Biochemist: The target is a gp18 domain-containing protein from Pasteurellaceae, named for the baseplate plug of cyanophage Pam3. This may be one domain of it.

Target: MTLKIYEVPVKNIPNQSLSVVVGGIGFDIELNTRLNEELYLSLKANGKSILNNRICRDRTPLISVEYLNVGNVNLAFFDTQGKQNPHYQALGTRYKLIFVER

Starting nanobody: QVQLQESGGGLVQAGGSLRLSCAASGTTDGVIYSGWYRQAPGKQREWVAGIWISGGTYYADFVKGRFTISRDNAKNTVFLQMNSLKPEDTAVYYCNRWYWGSPDGSEPWGKGTQVTVSS

Predicted structure:
């Protein structure tokens, strides 16, 4: 098995920004909760925007394959207790944000 | 294709122990998470414990300290060691997996294994 997992230390608040390094790439993450309580993610890789307000769904990789300069790294939310899309109130506990590196 | 087989359940007295096994047949490519769940009659299925392929483990609050999840990668098998069992642990126990890139019903539920804890 060659997959590496990195948990992102997200907080259980509706809006936040944080940075992590995965696979030698500096990622800047912005999470925003809209009025319908759906969670959206924006992502920069080494300062370059690659995702803009992408909806977060359970177990769904967020980076498109067309961004080949980060093709060994992707990220997704994961519901540890079911198959529900992430909600800010349980971020970091029930709903985990992970990076996967091949 | 992968088939999951739960085993190790049975009837046990309160305070006793059981070890559940979840064996998979077929390829394990892309598996990054394995979890144990349980369902008692009339209740919704609830998460019990999980293990990342990297080895990190997580537990539901109600079982923390009594159960231990582990994995034998060579045998493609995940275990749940259950100690200090209580009658409220009585349920059918299921294992399930997350395959990277498969967010929908790619996690088929098996028949599960019955755990019955008598007082």
């Amino acid at each position: 098995m060659t997959l590496k997992i990195y948990e992102v230390p997200v907080k259980n608040i509706p809006n936040q920004s944080l940075s992590v390094v995965v696979g030698g790439i500096g990622f800047d993450i912005e999470l925003n909760t809209r009025l319908n309580e759906e969670l959206y993610l924006s992502l920069k890789a080494n300062g370059k925007s690659i995702l803009n307000n992408r909806i977060c769904r359970d177990r769904t990789p967020l980076i498109s394959v067309e961004y080949l300069n980060v093709g060994n790294v992707n990220l997704a939310f994961f519901d540890t207790q079911g198959k529900q899309n992430p909600h800010y109130q349980a971020l970091g506990t029930r709903y985990k944000l992970i990076f996967v590196e091949r | 294709q992968v088939q999951l087989q739960e085993s190790g359940g049975g009837l046990v007295q309160a305070g006793g122990s059981l070890r559940l096994s979840c064996a998979a047949s077929g390829t394990t490519d892309g598996v990054i998470y394995s979890g144990w769940y349980r369902q008692a009659p009339g209740k919704q299925r609830e998460w019990v414990a999980g293990i990342w392929i990297s080895g990190g483990t997580y537990y539901a609050d109600f079982v923390k300290g009594r159960f231990t999840i582990s994995r034998d990668n060579a045998k493609n098998t995940v275990f749940l060691q259950m100690n200090s069992l209580k009658p409220e642990d009585t349920a059918v126990y299921y294992c399930n997996r997350w395959y990277w890139g498969s967010p929908d019903g790619s996690e088929p539920w098996g028949k599960g294994t019955q755990v019955t804890v008598s007082s």

Where is the site?

Structural biologist: It spans target strands carrying I5, A76, F78, I98 and V100, and loops carrying R59, P61 and T80 to K83. Numbering runs sequentially along each chain, not by an antibody scheme. All structures and outcomes here are computed, not measured.

Biochemist: The first candidate is W100P, in the binder's CDR3. What does the tryptophan touch?

Structural biologist: It lies against target P61, N74, L75, A76 and V100. The candidate is far less likely to bind, by the model. Proline cannot be placed reliably, and probably cannot cover this broad, mostly nonpolar patch.

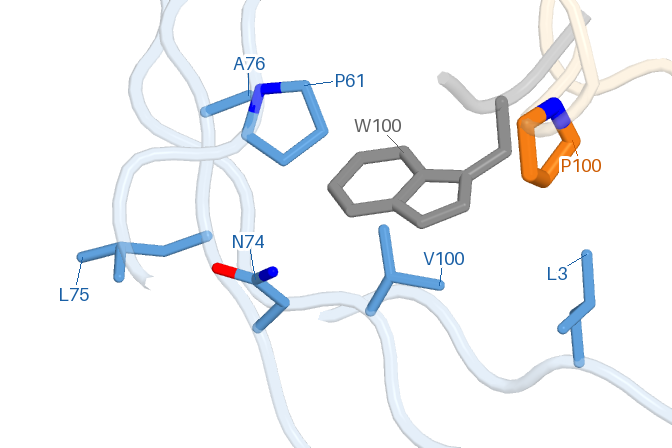
W100P, with the old side chain gray, the new one orange, and target L3, P61, N74, L75, A76 and V100 blue. Dashes in these pictures mark polar contacts in a single prediction; only those that persist from model to model count as bonds in the text.

Biochemist: What about E107D, also in CDR3?

Structural biologist: The glutamate grazes target K83. Shortening it is predicted to be neutral. Aspartate has no lasting contact, and binder W98 leaves target A76, but binder S106 hydrogen-bonds to target K83, perhaps compensating.

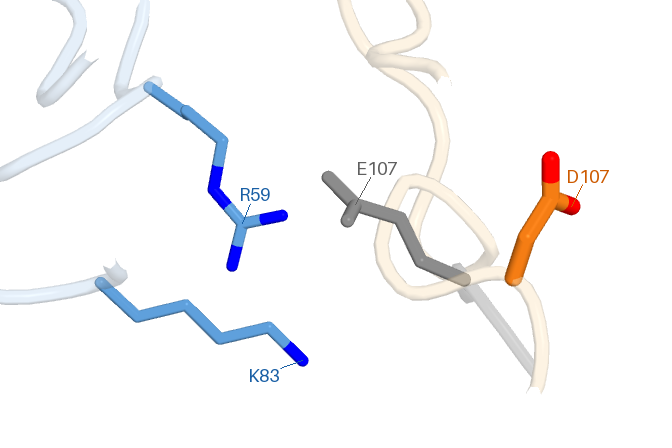
E107D with target R59 and K83.

Biochemist: And S54I, in CDR2?

Structural biologist: The serine makes no consistent target contact. This candidate is expected to be a weaker binder. Isoleucine does rest against target I5, so nonpolar contact there is apparently not enough.

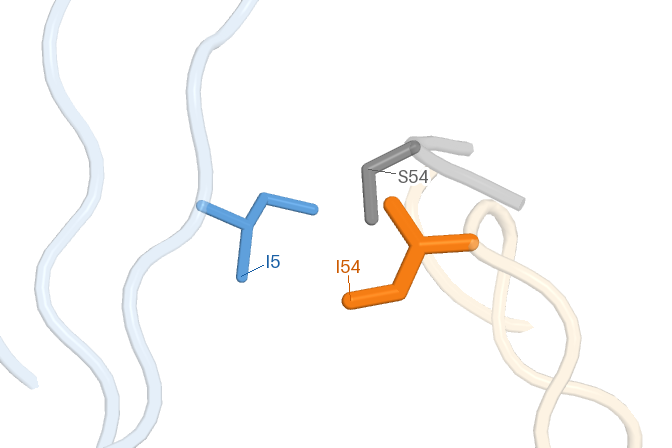
S54I with target I5.

Biochemist: Next door, how does I53M fare?

Structural biologist: The isoleucine brushes target L3 and I5. The mutation is predicted to be neutral. Methionine still skims I5, suggesting this peripheral spot tolerates another nonpolar shape.

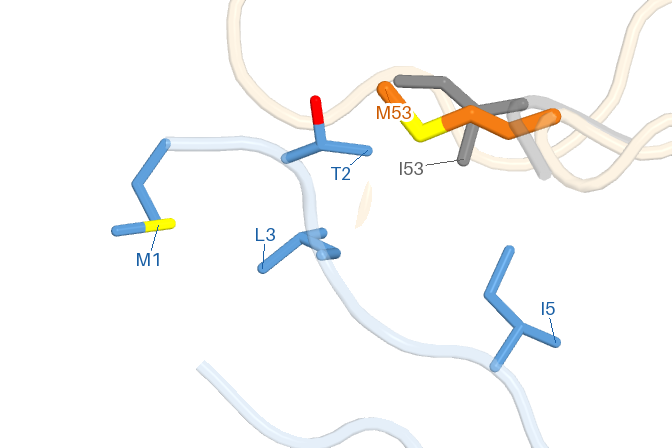
I53M with target M1, T2, L3 and I5.

Biochemist: What if E107I removes the charge that grazes target K83?

Structural biologist: The candidate is about as likely to bind, by the model. Isoleucine grazes K83 too, and a hydrogen bond to the target's T80 backbone passes from binder W47 to Y37. The charge seems dispensable in this parent.

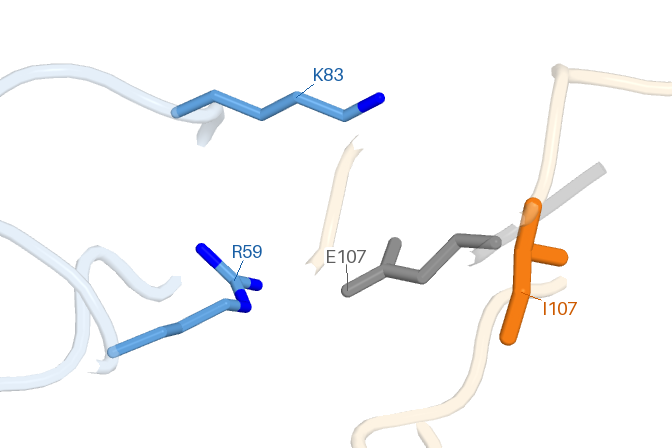
E107I with target R59 and K83.

Biochemist: What does Y33L do in CDR1?

Structural biologist: The tyrosine sits against target F78. Replacing it is predicted to be deleterious. Leucine's placement is uncertain, but it may be a poorer partner for F78 than another aromatic ring.

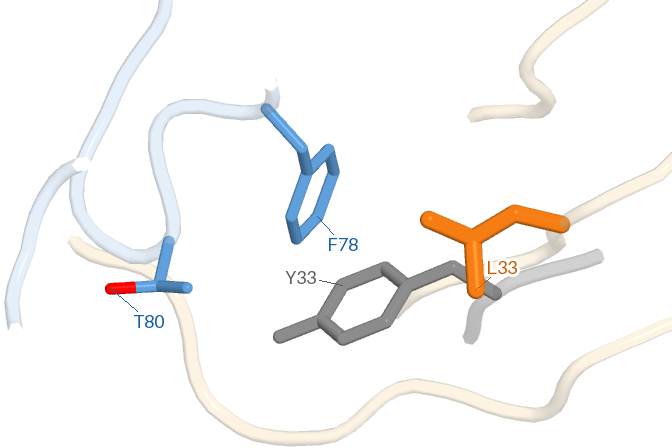
Y33L with target F78 and T80.

Biochemist: Does G105D, in CDR3, matter?

Structural biologist: The glycine only just reaches target K83. The mutation is predicted to be neutral. Aspartate finds no regular partner, so its charge probably goes unused.

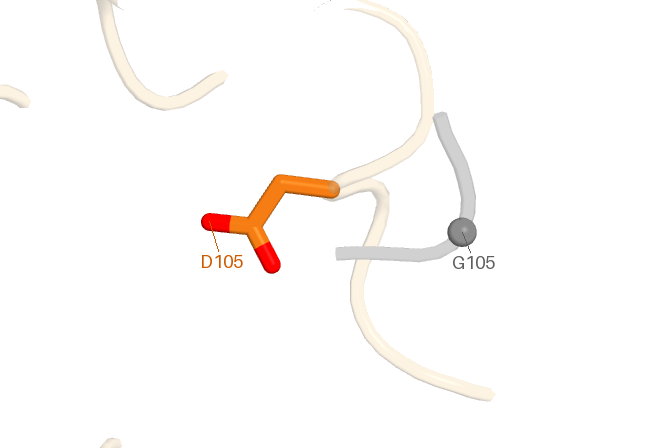
G105D, with the old binder laid onto the new pose.

Biochemist: How about I53V, trimming the residue that brushes target L3 and I5?

Structural biologist: This is expected to be an equally strong binder. Valine settles against target I5, while binder W98 loses target A76. Again, the exact nonpolar shape seems unimportant.

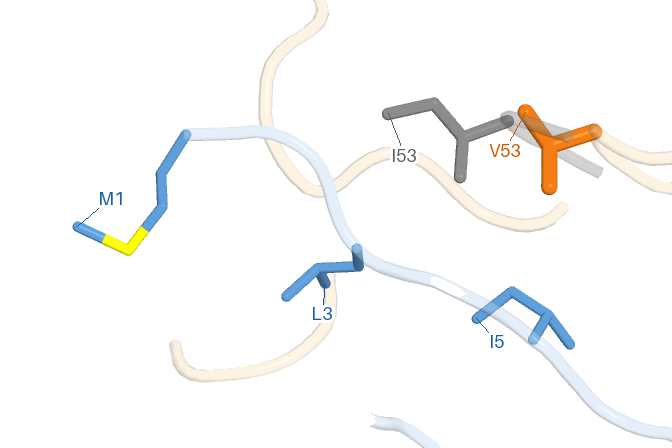
I53V with target M1, L3 and I5.

Biochemist: And W100A, removing the rings that cover the target's P61 to V100 patch?

Structural biologist: The candidate is less likely to bind, by the model. Alanine's position is uncertain, and a methyl group presumably leaves much of that patch bare.

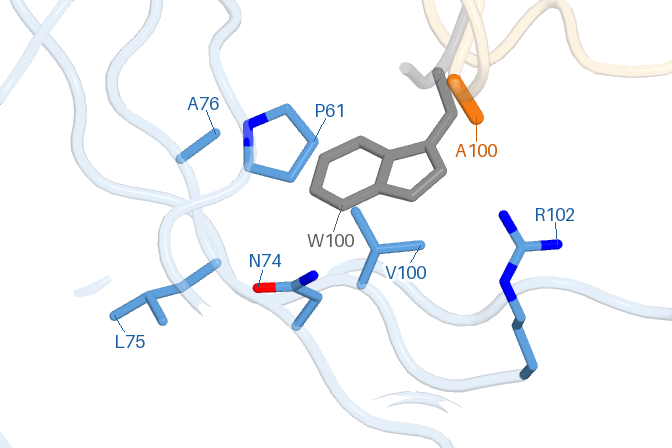
W100A with target P61, N74, L75, A76, V100 and R102.

Biochemist: What happens when S54R replaces the serine that has no consistent contact?

Structural biologist: The mutation is predicted to be beneficial, and this candidate becomes the parent. Arginine hydrogen-bonds to the target's I5 backbone, although binder W98 loses target A76. A long, positively charged side chain may suit this spot.

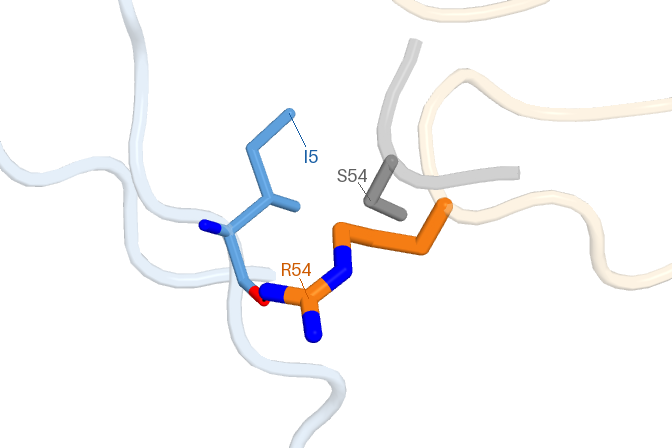
S54R with target I5.

Biochemist: What does W100A do in this parent?

Structural biologist: The tryptophan now covers target L3 as well as its earlier patch. The candidate is expected to be a far weaker binder. Alanine retains only target V100. Binder W98 trades target I98 for A76 and binder W109 reaches target K83, apparently without replacing the lost surface.

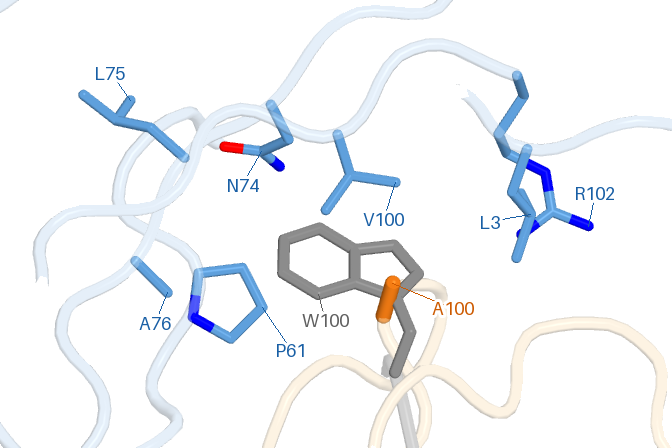
W100A with target L3, P61, N74, L75, A76, V100 and R102.

Biochemist: And G56S, in CDR2?

Structural biologist: The glycine has no lasting target contact. The mutation is predicted to be deleterious. Serine has none either; binder W98 regains target A76, but binder R54 loses its hydrogen bond. Glycine may permit a loop shape that positions the arginine.

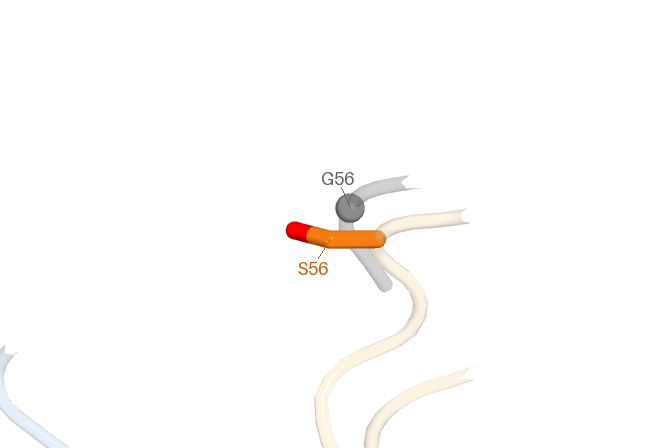
Close-up of G56S.

Biochemist: How does G105A fare?

Structural biologist: In this parent the glycine skims target R59 and K83. The candidate is less likely to bind, by the model. Alanine holds neither contact, though binder W98 recovers target A76. Since aspartate was tolerated earlier, any need for glycine may depend on the parent.

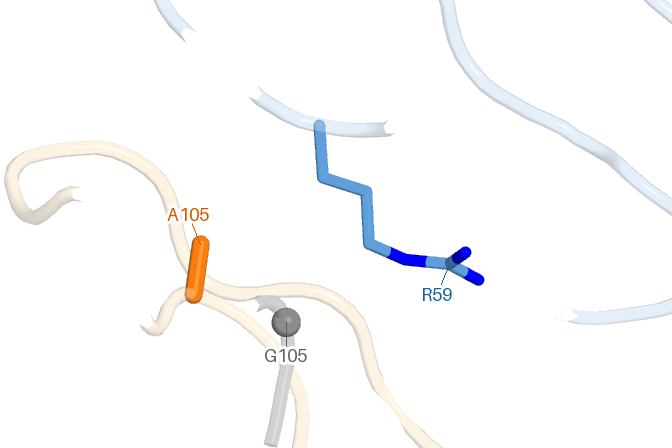
G105A with target R59.

Biochemist: What about R54M?

Structural biologist: The arginine donates a hydrogen bond to the target's I5 backbone. Expect a weaker binder, on the predictions. Methionine merely brushes I5, suggesting that length without the charged tip falls short.

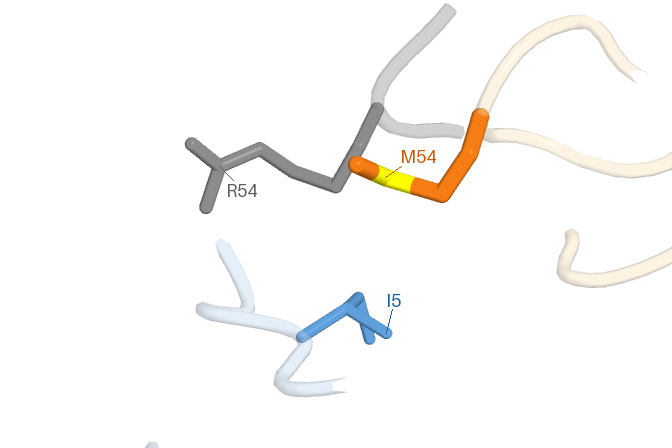
R54M with target I5.

Biochemist: And G105R, where glycine skims target R59 and K83?

Structural biologist: It is predicted to be deleterious. Arginine makes no persistent contact, although binder W98 gains target A76 and binder W109 gains target K83. Charge repulsion is conceivable, but would not explain alanine's result.

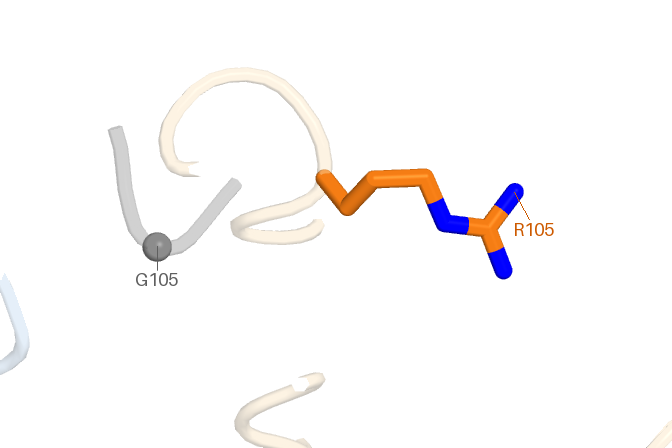
G105R, with the old binder laid onto the new pose.

Biochemist: What does Y58R do beside CDR2's tip?

Structural biologist: The tyrosine leans on target K96. This candidate is expected to be a weaker binder. Arginine puts a positive charge near that lysine, probably repelling it. Binder R54 also loses its hydrogen bond, while binder W98 regains target A76.

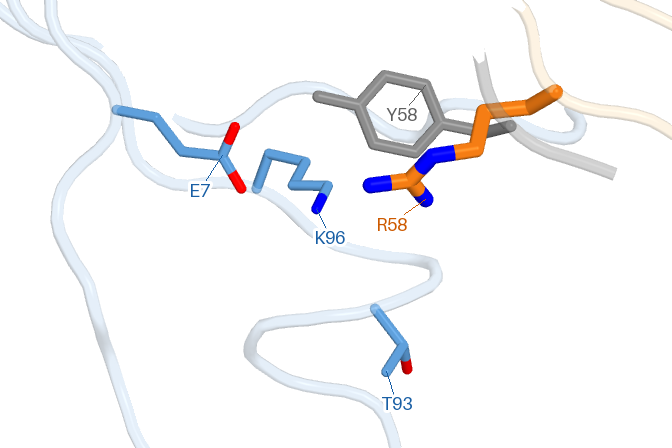
Y58R with target E7, T93 and K96.

Biochemist: How does E107D behave alongside S54R?

Structural biologist: Here the glutamate has no stable target contact. The candidate is far more likely to bind, by the model, and becomes the parent. Aspartate has no stable contact either. Binder W47 gains target G82 and binder W109 gains target K83, while binder Y58 leaves target K96. These shifts do not readily explain so large an effect from a previously neutral mutation; it may act indirectly, through loop shape.

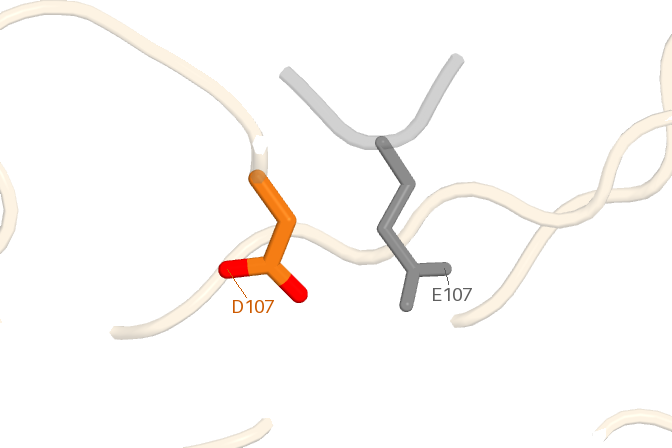
Close-up of E107D.

Biochemist: And R54Q?

Structural biologist: The arginine now only grazes target I5 and E7. The mutation is predicted to be strongly deleterious. Yet glutamine contacts target K4 and I5 and hydrogen-bonds to the I5 backbone. Elsewhere, binder I32, Y37 and W52 gain contacts, while binder W47, W52 and I53 lose others. So that backbone bond is not sufficient; arginine's charge near acidic target E7 may matter more.

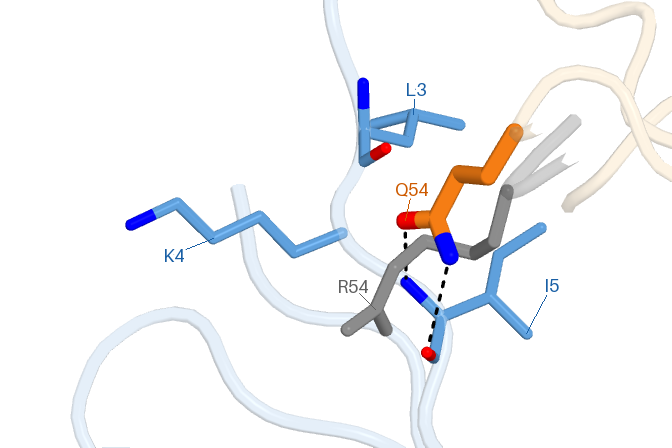
R54Q with target L3, K4 and I5, the old binder laid onto the new pose.

Biochemist: Which candidate is best overall?

Structural biologist: The one carrying S54R and E107D. It is expected to be a far stronger binder than the start, and its interface is modelled with confidence.

Final nanobody: QVQLQESGGGLVQAGGSLRLSCAASGTTDGVIYSGWYRQAPGKQREWVAGIWIRGGTYYADFVKGRFTISRDNAKNTVFLQMNSLKPEDTAVYYCNRWYWGSPDGSDPWGKGTQVTVSS

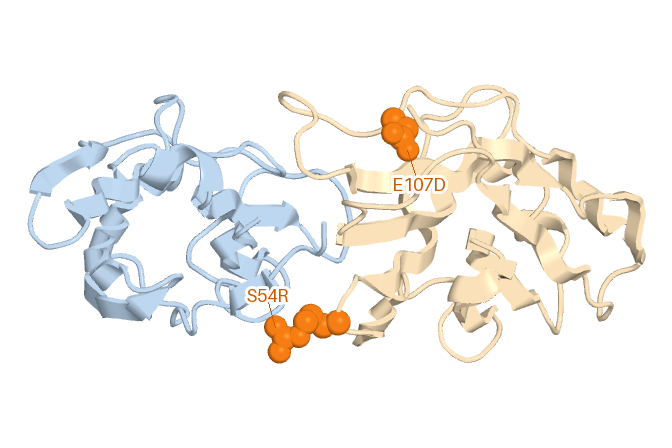
The final complex, target pale blue and binder pale orange, with the S54R and E107D side chains as orange spheres.

Biochemist: What does this target want from a binder?

Structural biologist: The predictions favor large aromatics over its nonpolar surface. Binder W100 covers target L3, P61, N74 to A76 and V100, while binder Y33 meets target F78 and T80. Binder W52 and W98, never mutated, also contact target F78 and I98. Binder Y37, W47, N96 and W109, likewise untested, hold the target's Q81 to K83 loop.

Around that core, the model favors arginine at binder position 54, paired with aspartate at 107, and tolerates isoleucine, valine or methionine at 53. It disfavors shrinking binder W100 or Y33, swapping R54 for an uncharged residue, placing arginine beside target K96, and, with R54 present, replacing binder G56 or G105.